The target is a sulfurtransferase TusA family protein.

Target sequence: MHPEADRIIDAVGLYCPEPVLKLAEAFKTMESGRTLMITADDPGSLEDIPAWCRRTGNELVSIEEKDSIICAIIRKTSK

Starting nanobody, numbered sequentially along the chain: QVQLVESGGGVVQAGGSLRLSCAASGSSWRVIIVAWYRQAPGNVRRLVAAIVIAFGLTNYEDSVRGRFTISRDNAENTVSLQMNSLKPEDTAIYYCNVKTKIRGSRVPYESWGQGTQVTVSS

The two are predicted to dock like this:
């Protein structure tokens, strides 16, 4: 069984702050309630993505690191 | 460099099924994301489905969600796209796309297959 999200963006190879900037840009056009998956390999993303979710009021559904790849799923809230 | 072999395309009647396969081979790299794109005549190439290999996490274009399934067969080192309930609008050239990392490098490498035609007749 494979989990899924409504959109995927890829930030592997990008350095802080670029993964969060890419996430923010994608969210400008997302409908409330939809989910986005972001992949990254900059270890700062483990702290930066949750912090961004808190600042913007979006829900961090999950964040995991495996094989030096970070994958986070974020839901856009109505805020 | 990643060597890609695609297979499984063809002609099928509406309501039918096809299974596309993409095998990636080579040494010294790790596959990160495998995706299927399609391009209909006169249109741009668009994402159909993707899988993030390390997590098994998937993404689908809305129009294929529930009908198409992307999966990995670790035993054969292949990624497949099972396409069910096919419609004439699914007619397109389907391309396998692979993003890899070479050991010791942050810069990912992207490879495309040559494409396989899928034709769905009504």
């Amino acid at each position: 069984m494979h989990p899924e999200a409504d959109r995927i963006i890829d930030a592997v190879g990008l350095y802080c702050p670029e993964p969060v900037l890419k996430l923010a840009e994608a969210f400008k056009t997302m409908e409330s309630g939809r989910t986005l998956m972001i992949t990254a390999d900059d270890p700062g993303s483990l702290e930066d993505i949750p912090a961004w979710c808190r600042r913007t009021g979006n829900e961090l559904v999950s964040i995991e690191e495996k094989d030096s790849i970070i994958c986070a799923i974020i839901r856009k809230t109505s805020k | 460099q990643v060597q890609l072999v695609e297979s499984g395309g063809g002609v099928v009647q509406a309501g039918g099924s096809l299974r596309l396969s993409c095998a990636a081979s080579g040494s010294s790299w790790r596959v990160i994301i495998v995706a299927w794109y399609r391009q209909a005549p006169g249109n741009v190439r668009r994402l159909v489905a993707a899988i993030v290999i390390a997590f098994g996490l998937t993404n689908y274009e809305d129009s294929v969600r529930g009908r198409f399934t992307i999966s990995r067969d670790n035993a054969e080192n292949t990624v497949s796209l099972q396409m069910n309930s096919l419609k004439p609008e699914d007619t397109a050239i389907y391309y396998c796309n692979v993003k890899t990392k070479i050991r010791g490098s942050r810069v990912p490498y992207e490879s495309w297959g040559q494409g396989t035609q899928v034709t769905v007749s009504s």

All structures and effects on binding described here are computed predictions, not measurements.

## Step 1: Arg106

Changing the binder's arginine 106 to lysine, in CDR3, leaves predicted binding about the same. Arginine forms a salt bridge with the target's Asp41, lies against Tyr15 and hydrogen-bonds to the Leu14 backbone. Lysine keeps the salt bridge and the Tyr15 contact, touches Gly13 and bonds to the Asp41 backbone instead. Either long, positive side chain seems to fit here. The starting design remains the current lead.

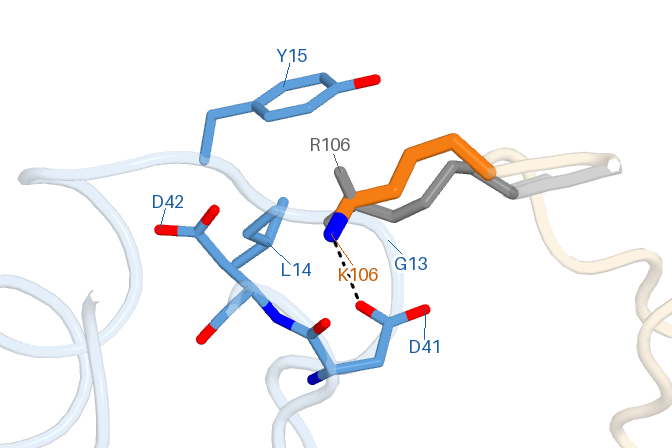
Arginine 106 (old side chain, gray) to lysine (new, orange), with the target's Gly13, Leu14, Tyr15, Asp41 and Asp42 in blue. Throughout, dashed lines are the polar contacts of just the one model drawn; the text follows the consensus of the predictions, so the two can differ.

## Step 2: Ile33

With isoleucine 33 to tyrosine, in CDR1, the design scores level with the current lead. Isoleucine rests against the target's Asp10, while tyrosine meets Ile8 on the same strand. The exchange of partners appears to be an even one, and isoleucine stays.

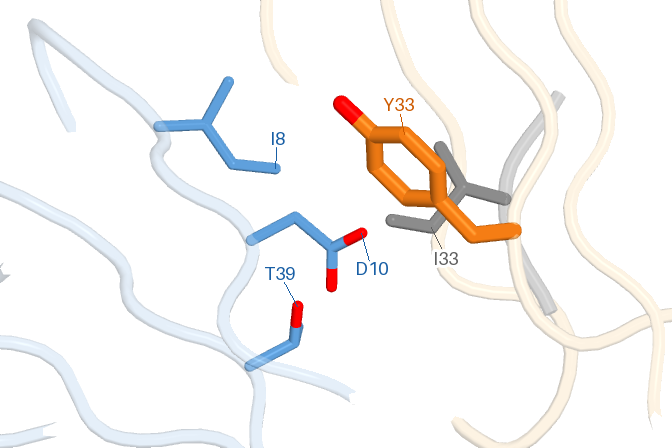
Isoleucine 33 to tyrosine, beside the target's Ile8, Asp10 and Thr39.

## Step 3: Val52

Valine 52 to proline, in CDR2, ranks worse and is dropped. Valine sits against Met37 and Thr39 on a target strand. With proline, the binder cannot be placed reliably, so there are no new contacts to compare. Proline restricts the backbone and lacks an amide hydrogen, which may disturb the shape of CDR2.

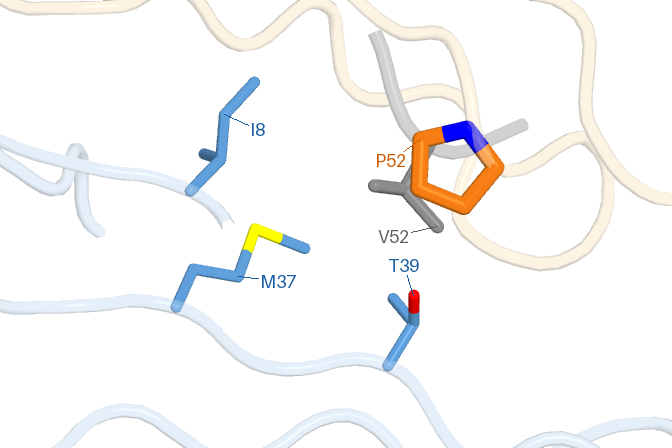
Valine 52 to proline, with the target's Ile8, Met37 and Thr39.

## Step 4: Gly56

Glycine 56 to alanine, in CDR2, makes no real difference to the ranking. The backbone hydrogen bond to the target's His2 persists, and alanine adds a nonpolar contact with that residue. His2 lies at the end of the chain, where mobility may limit the value of such a contact. Glycine is retained.

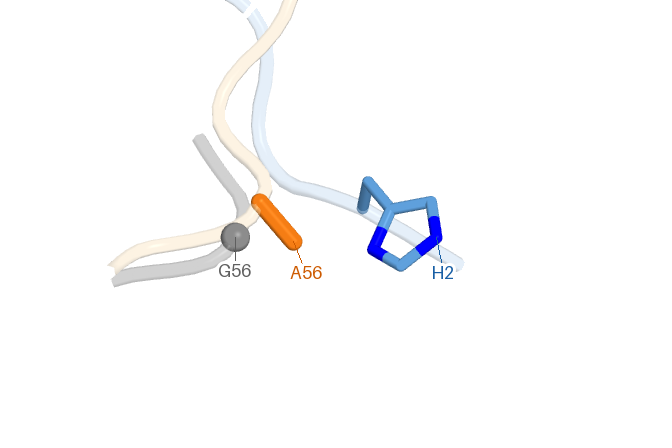
Glycine 56 to alanine, next to the target's His2.

## Step 5: Leu57

Predicted binding is stronger after leucine 57 to valine, in CDR2. Leucine touches the target's Pro3 and Met37, and valine keeps both while adding Glu4. Nearby, the binder's Val52 gains contact with the target's Ile8, and its Phe55 with Met37. The shorter side chain may let CDR2 settle more closely against this hydrophobic patch. This design becomes the current lead.

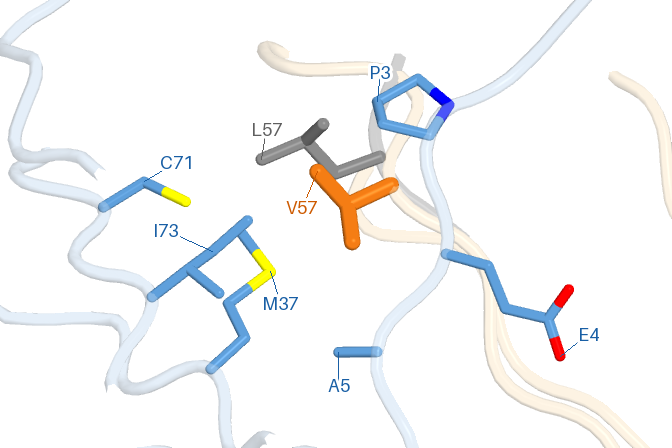
Leucine 57 to valine, among the target's Pro3, Glu4, Ala5, Met37, Cys71 and Ile73.

## Step 6: Arg106

Arginine 106 to serine ranks alongside the current lead and is not adopted. Serine hydrogen-bonds to the target's Tyr15 but gives up the salt bridge to Asp41 and the bond to the Leu14 backbone. Since both lysine and serine are tolerated, the prediction seems to depend little on arginine's many contacts, or even on its charge.

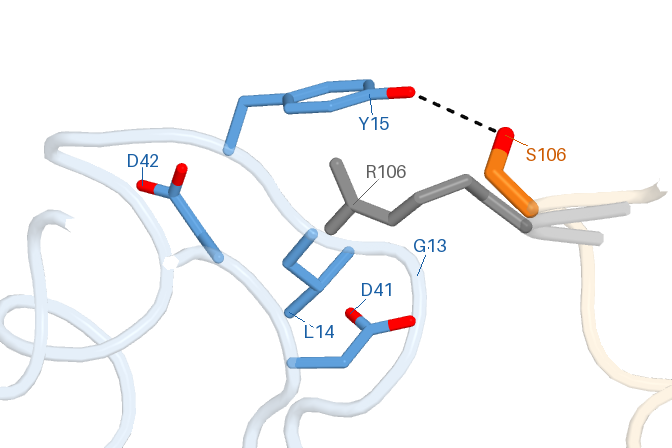
Arginine 106 to serine, with the target's Gly13, Leu14, Tyr15, Asp41 and Asp42.

## Step 7: Gly56

The ranking holds steady with glycine 56 to leucine. Leucine leans against the target's His2, but the backbone hydrogen bond to it disappears. Together with the alanine result, this suggests a position with room to spare and little to gain. Glycine stays.

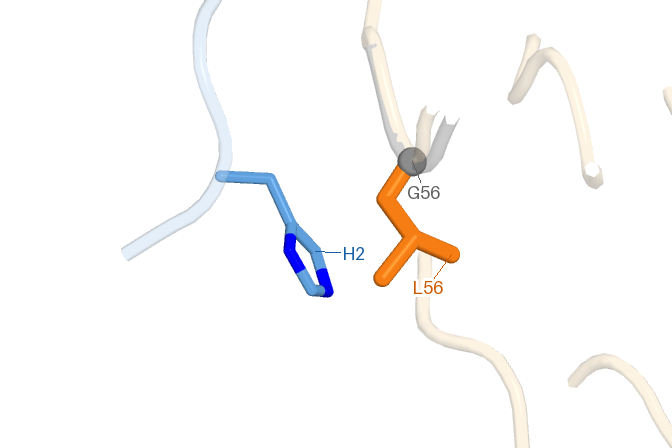
Glycine 56 to leucine, beside the target's His2.

## Step 8: Ala54

Alanine 54 to arginine, in CDR2, scores about the same as the current lead and is set aside. A backbone hydrogen bond to the target's Lys66 gives way to a salt bridge with Asp67. The binder's Val57 shifts contact from Glu4 to Ile73, while its Val52 loses Thr39 and its Phe55 loses Met37. These losses may offset the new charge pair, which could itself be worth little if exposed to water.

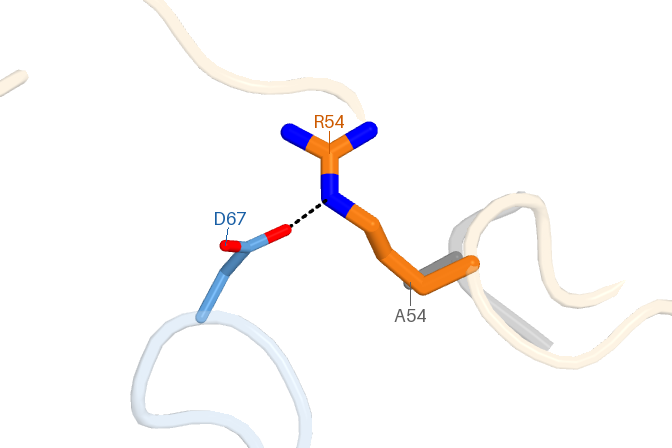
Alanine 54 to arginine, with the target's Asp67.

## Step 9: Val52

Valine 52 to phenylalanine makes predicted binding far weaker and is discarded. In the current lead, valine nestles among the target's Ile8, Met37 and Thr39. With phenylalanine, no trustworthy arrangement of the complex emerges. The ring is probably too large for this space, and the failure of proline suggests that shape matters as well as size.

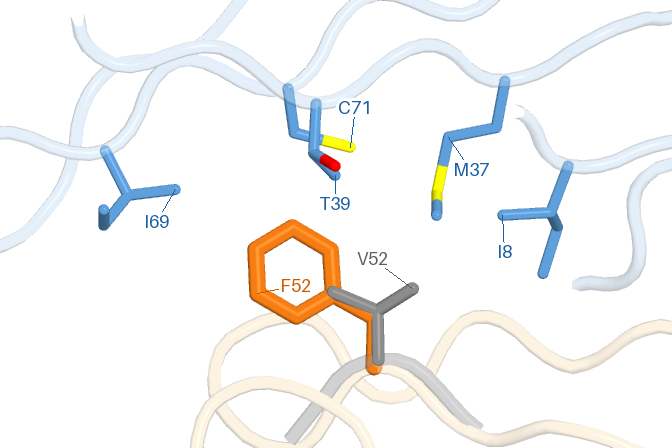
Valine 52 to phenylalanine, with the target's Ile8, Met37, Thr39, Ile69 and Cys71.

## Step 10: Arg30

Arginine 30 to isoleucine, in CDR1, ranks far better and gives a new current lead. Arginine lies against the target's Asp67 and hydrogen-bonds to its backbone, whereas isoleucine only grazes it. Elsewhere, the binder's Ile32 gains Thr39 and its Lys101 gains Ile69, while its Phe55 loses Ile69 and its Lys99 loses a salt bridge to Asp10. Removing a long, flexible side chain may help CDR1 seat itself, but the contacts do not clearly explain so large a gain.

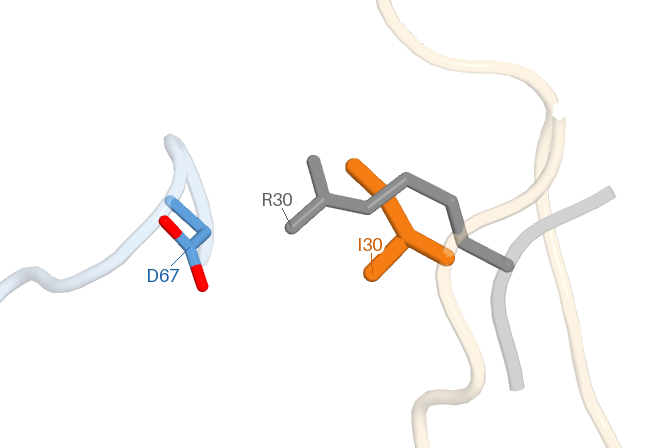
Arginine 30 to isoleucine, near the target's Asp67.

## Step 11: Val31

Valine 31 to isoleucine, in CDR1, has no appreciable effect on predicted binding. Neither side chain makes lasting contact with the target, so the extra carbon presumably has nothing to engage. Valine is kept.

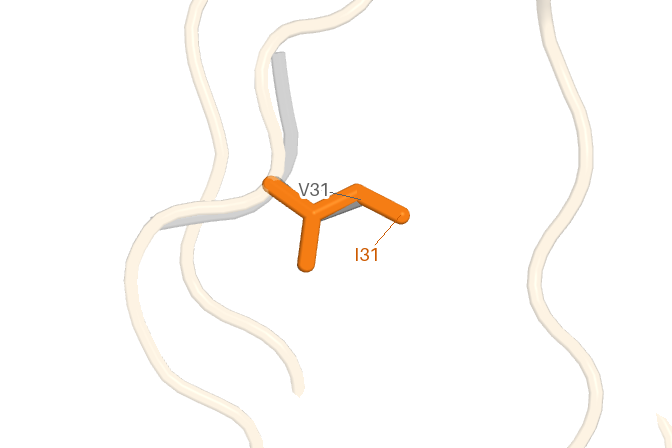
Valine 31 to isoleucine, with no target residue close enough to be drawn.

## Step 12: Ala50

After alanine 50 to glycine, in CDR2, the design ranks much as before, and the current lead stands. Both residues only brush the target's Ile8. The binder's Asn59 loses its hydrogen bonds to the backbone of Ala5 and Asp6, which suggests that these bonds are not essential to the prediction.

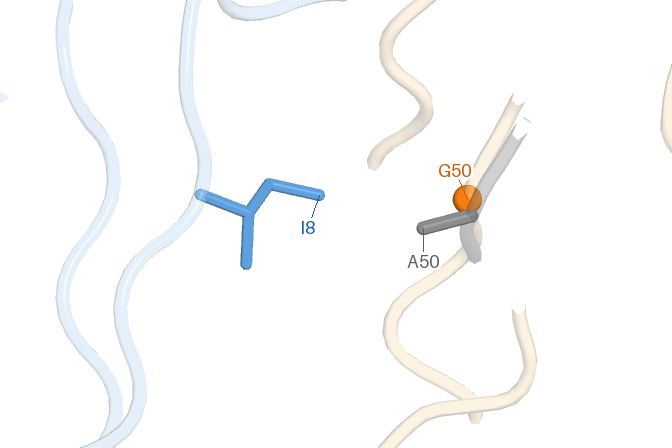
Alanine 50 to glycine, beside the target's Ile8.

## Step 13: Ile32

Isoleucine 32 to methionine, in CDR1, scores far below the current lead and is rejected. Isoleucine touches the target's Val12 and Thr39. Methionine keeps Val12 but trades Thr39 for Ile69. Both side chains are hydrophobic, so the likely difference is shape: branched, compact isoleucine may fill this spot in a way that flexible methionine cannot.

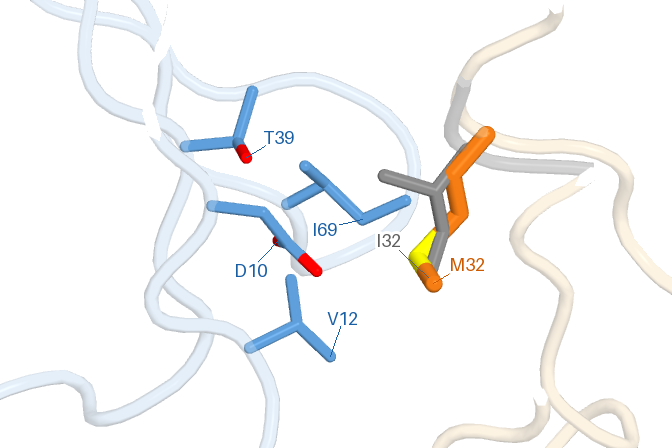
Isoleucine 32 to methionine, among the target's Asp10, Val12, Thr39 and Ile69.

## Step 14: Ile33, Ala50 and Ser105

Combining isoleucine 33 to threonine, alanine 50 to valine and serine 105 to proline (in CDR3) makes predicted binding far weaker. Thr33 loses touch with the target's Asp10, Val50 still only skims Ile8, and Pro105 gives up a faint contact with Asp41. The binder's Lys99 regains its salt bridge to Asp10, but its Ile32 loses Thr39, its Phe55 loses Glu65 and its Asn59 loses the bond to Ala5. The loss of Thr39 echoes step 13, though no single change can be blamed. None is carried forward.

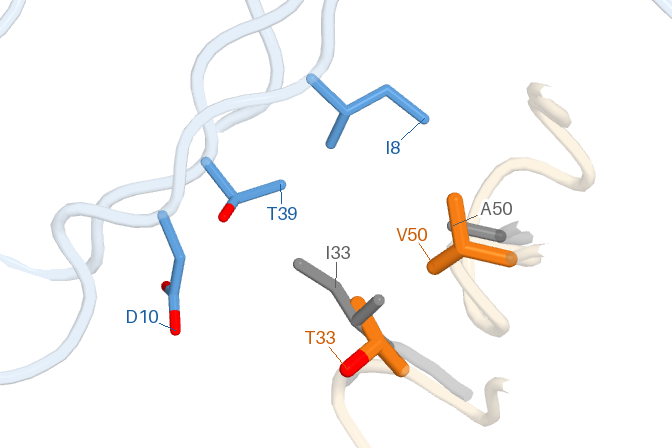
Isoleucine 33 to threonine and alanine 50 to valine, with the target's Ile8, Asp10 and Thr39.

## Step 15: Phe55, Val57 and Thr58

Phenylalanine 55 to aspartate, valine 57 to isoleucine and threonine 58 to glycine, all in CDR2, together rank worse. Phenylalanine spreads across the target's Met37, Glu64, Glu65, Lys66 and Cys71, while aspartate retains only Met37. Ile57 adds contacts with Ala5 and Ile73. Gly58 preserves the backbone pairing with Pro3 and Ala5 but loses the His2 contact and a further bond to Pro3. The binder's Ile30 takes over the Ile69 contact from its Lys101, and its Arg103 pairs with Asp67. Replacing a broad ring with a negative charge near glutamates is a plausible cost, but it is not tested alone. The current lead is unchanged.

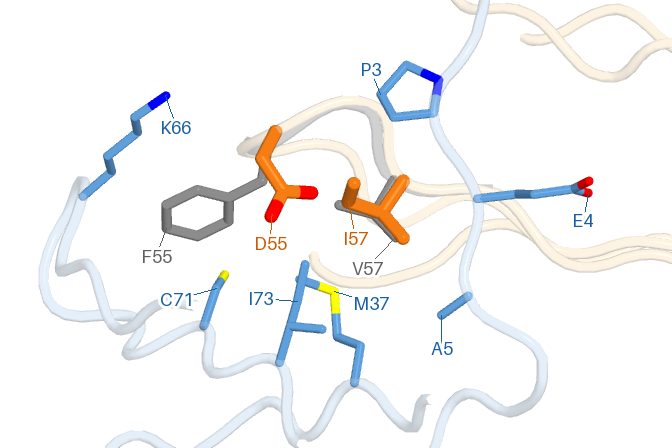
Valine 57 to isoleucine and phenylalanine 55 to aspartate, with the target's Pro3, Glu4, Ala5, Met37, Lys66, Cys71 and Ile73.

## Step 16: Ile53, Ala54 and Gly104

Isoleucine 53 to threonine and alanine 54 to leucine in CDR2, with glycine 104 to aspartate in CDR3, together score above the current lead and are all carried forward. Binder positions 53 and 104 make no persistent target contact before or after. Where Ala54 only just reaches the target's Lys66, Leu54 forms a backbone hydrogen bond to it and rests against Ile69. The binder's Phe55 regains Ile69 and its Lys101 gains Val12, while its Val52 loses Thr39, its Phe55 loses Met37 and its Thr58 loses His2. Better hydrophobic cover of Ile69 may contribute, although the credit belongs to the set.

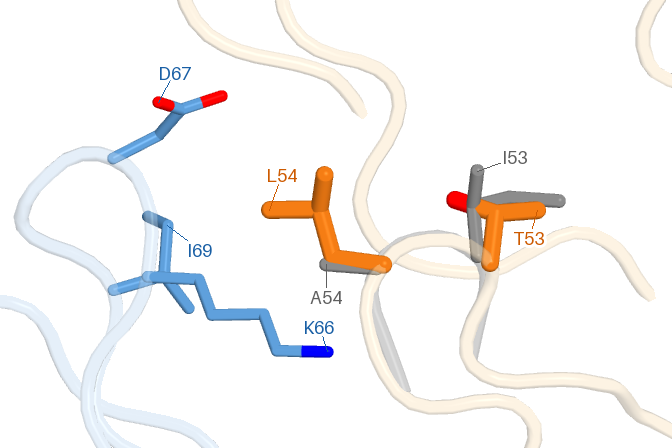
Alanine 54 to leucine and isoleucine 53 to threonine, with the target's Lys66, Asp67 and Ile69.

## Step 17: Val52, Asn59 and Pro108

With valine 52 to leucine and asparagine 59 to lysine in CDR2, plus proline 108 to leucine in CDR3, the design ranks far worse, and the set is dropped. Leu52 keeps the target's Met37 but exchanges Ile8 for Thr39 and Cys71. Lys59 stays by Asp6 and Ile8 but loses the bond to Ala5, and Leu108 keeps Val12 but loses Gly13. The binder's Ile32 moves from Val12 and Thr39 to Ile69, its Lys99 leaves Asp10, and its Thr58 regains His2. Crowding at position 52 would fit the earlier results, but the changes cannot be separated.

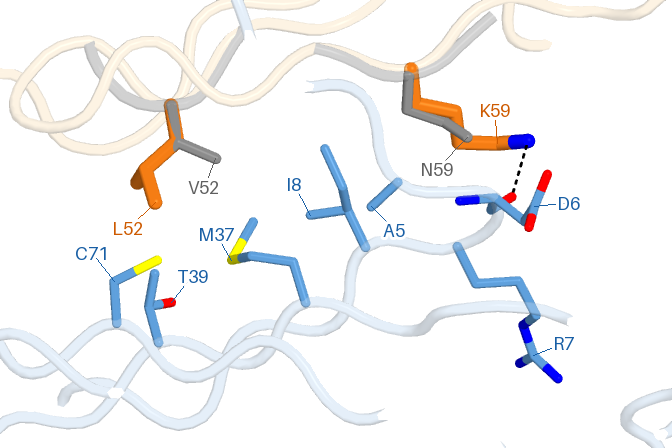
Asparagine 59 to lysine and valine 52 to leucine, with the target's Ala5, Asp6, Arg7, Ile8, Met37, Thr39 and Cys71.

## The final design

The best design overall comes from step 16. It carries Ile30, Thr53, Leu54, Val57 and Asp104, ranks far better than the start and has a confidently predicted interface.

Final sequence: QVQLVESGGGVVQAGGSLRLSCAASGSSWIVIIVAWYRQAPGNVRRLVAAIVTLFGVTNYEDSVRGRFTISRDNAENTVSLQMNSLKPEDTAIYYCNVKTKIRDSRVPYESWGQGTQVTVSS

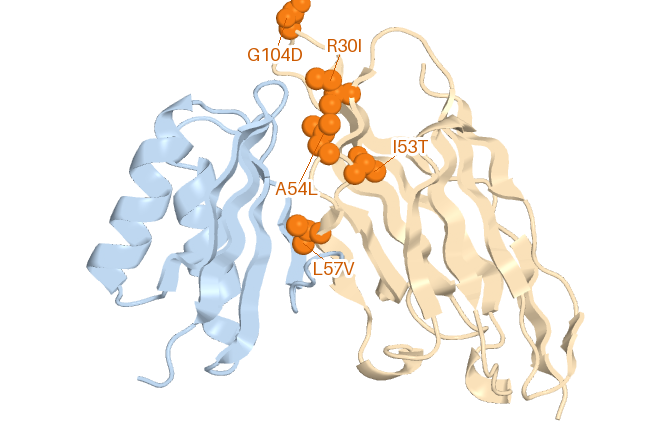
The whole final complex, with the target in pale blue, the binder in pale orange and the side chains that differ from the start as orange spheres.

## What this target wants from a binder

The predictions favor compact, branched hydrophobic side chains at the center of the interface: the binder's Val52 against the target's Ile8 and Met37, Ile32 against Val12 and Thr39, and Val57 against Pro3, Met37 and Ile73. At binder position 30, they strongly prefer isoleucine to arginine despite its scant contact.

The favored design also covers the target's Ile69 with Leu54 and Phe55, and pairs the backbone of Thr58 with the target's Pro3 and Ala5, though these features are not tested singly. Around them, the binder's Arg65, Lys101 and Arg103 form salt bridges with the target's Glu4, Asp41 and Asp67, respectively. Adding a charge pair at binder position 54 or removing one at 106 changes little, and positions 31 and 56 tolerate the replacements tried.

The predictions argue against proline or a bulky side chain at binder position 52 and methionine at 32, and less certainly against aspartate at 55. Every variant that pulls the binder's residue 32 away from the target's Thr39 ranks far worse, so that contact appears worth preserving.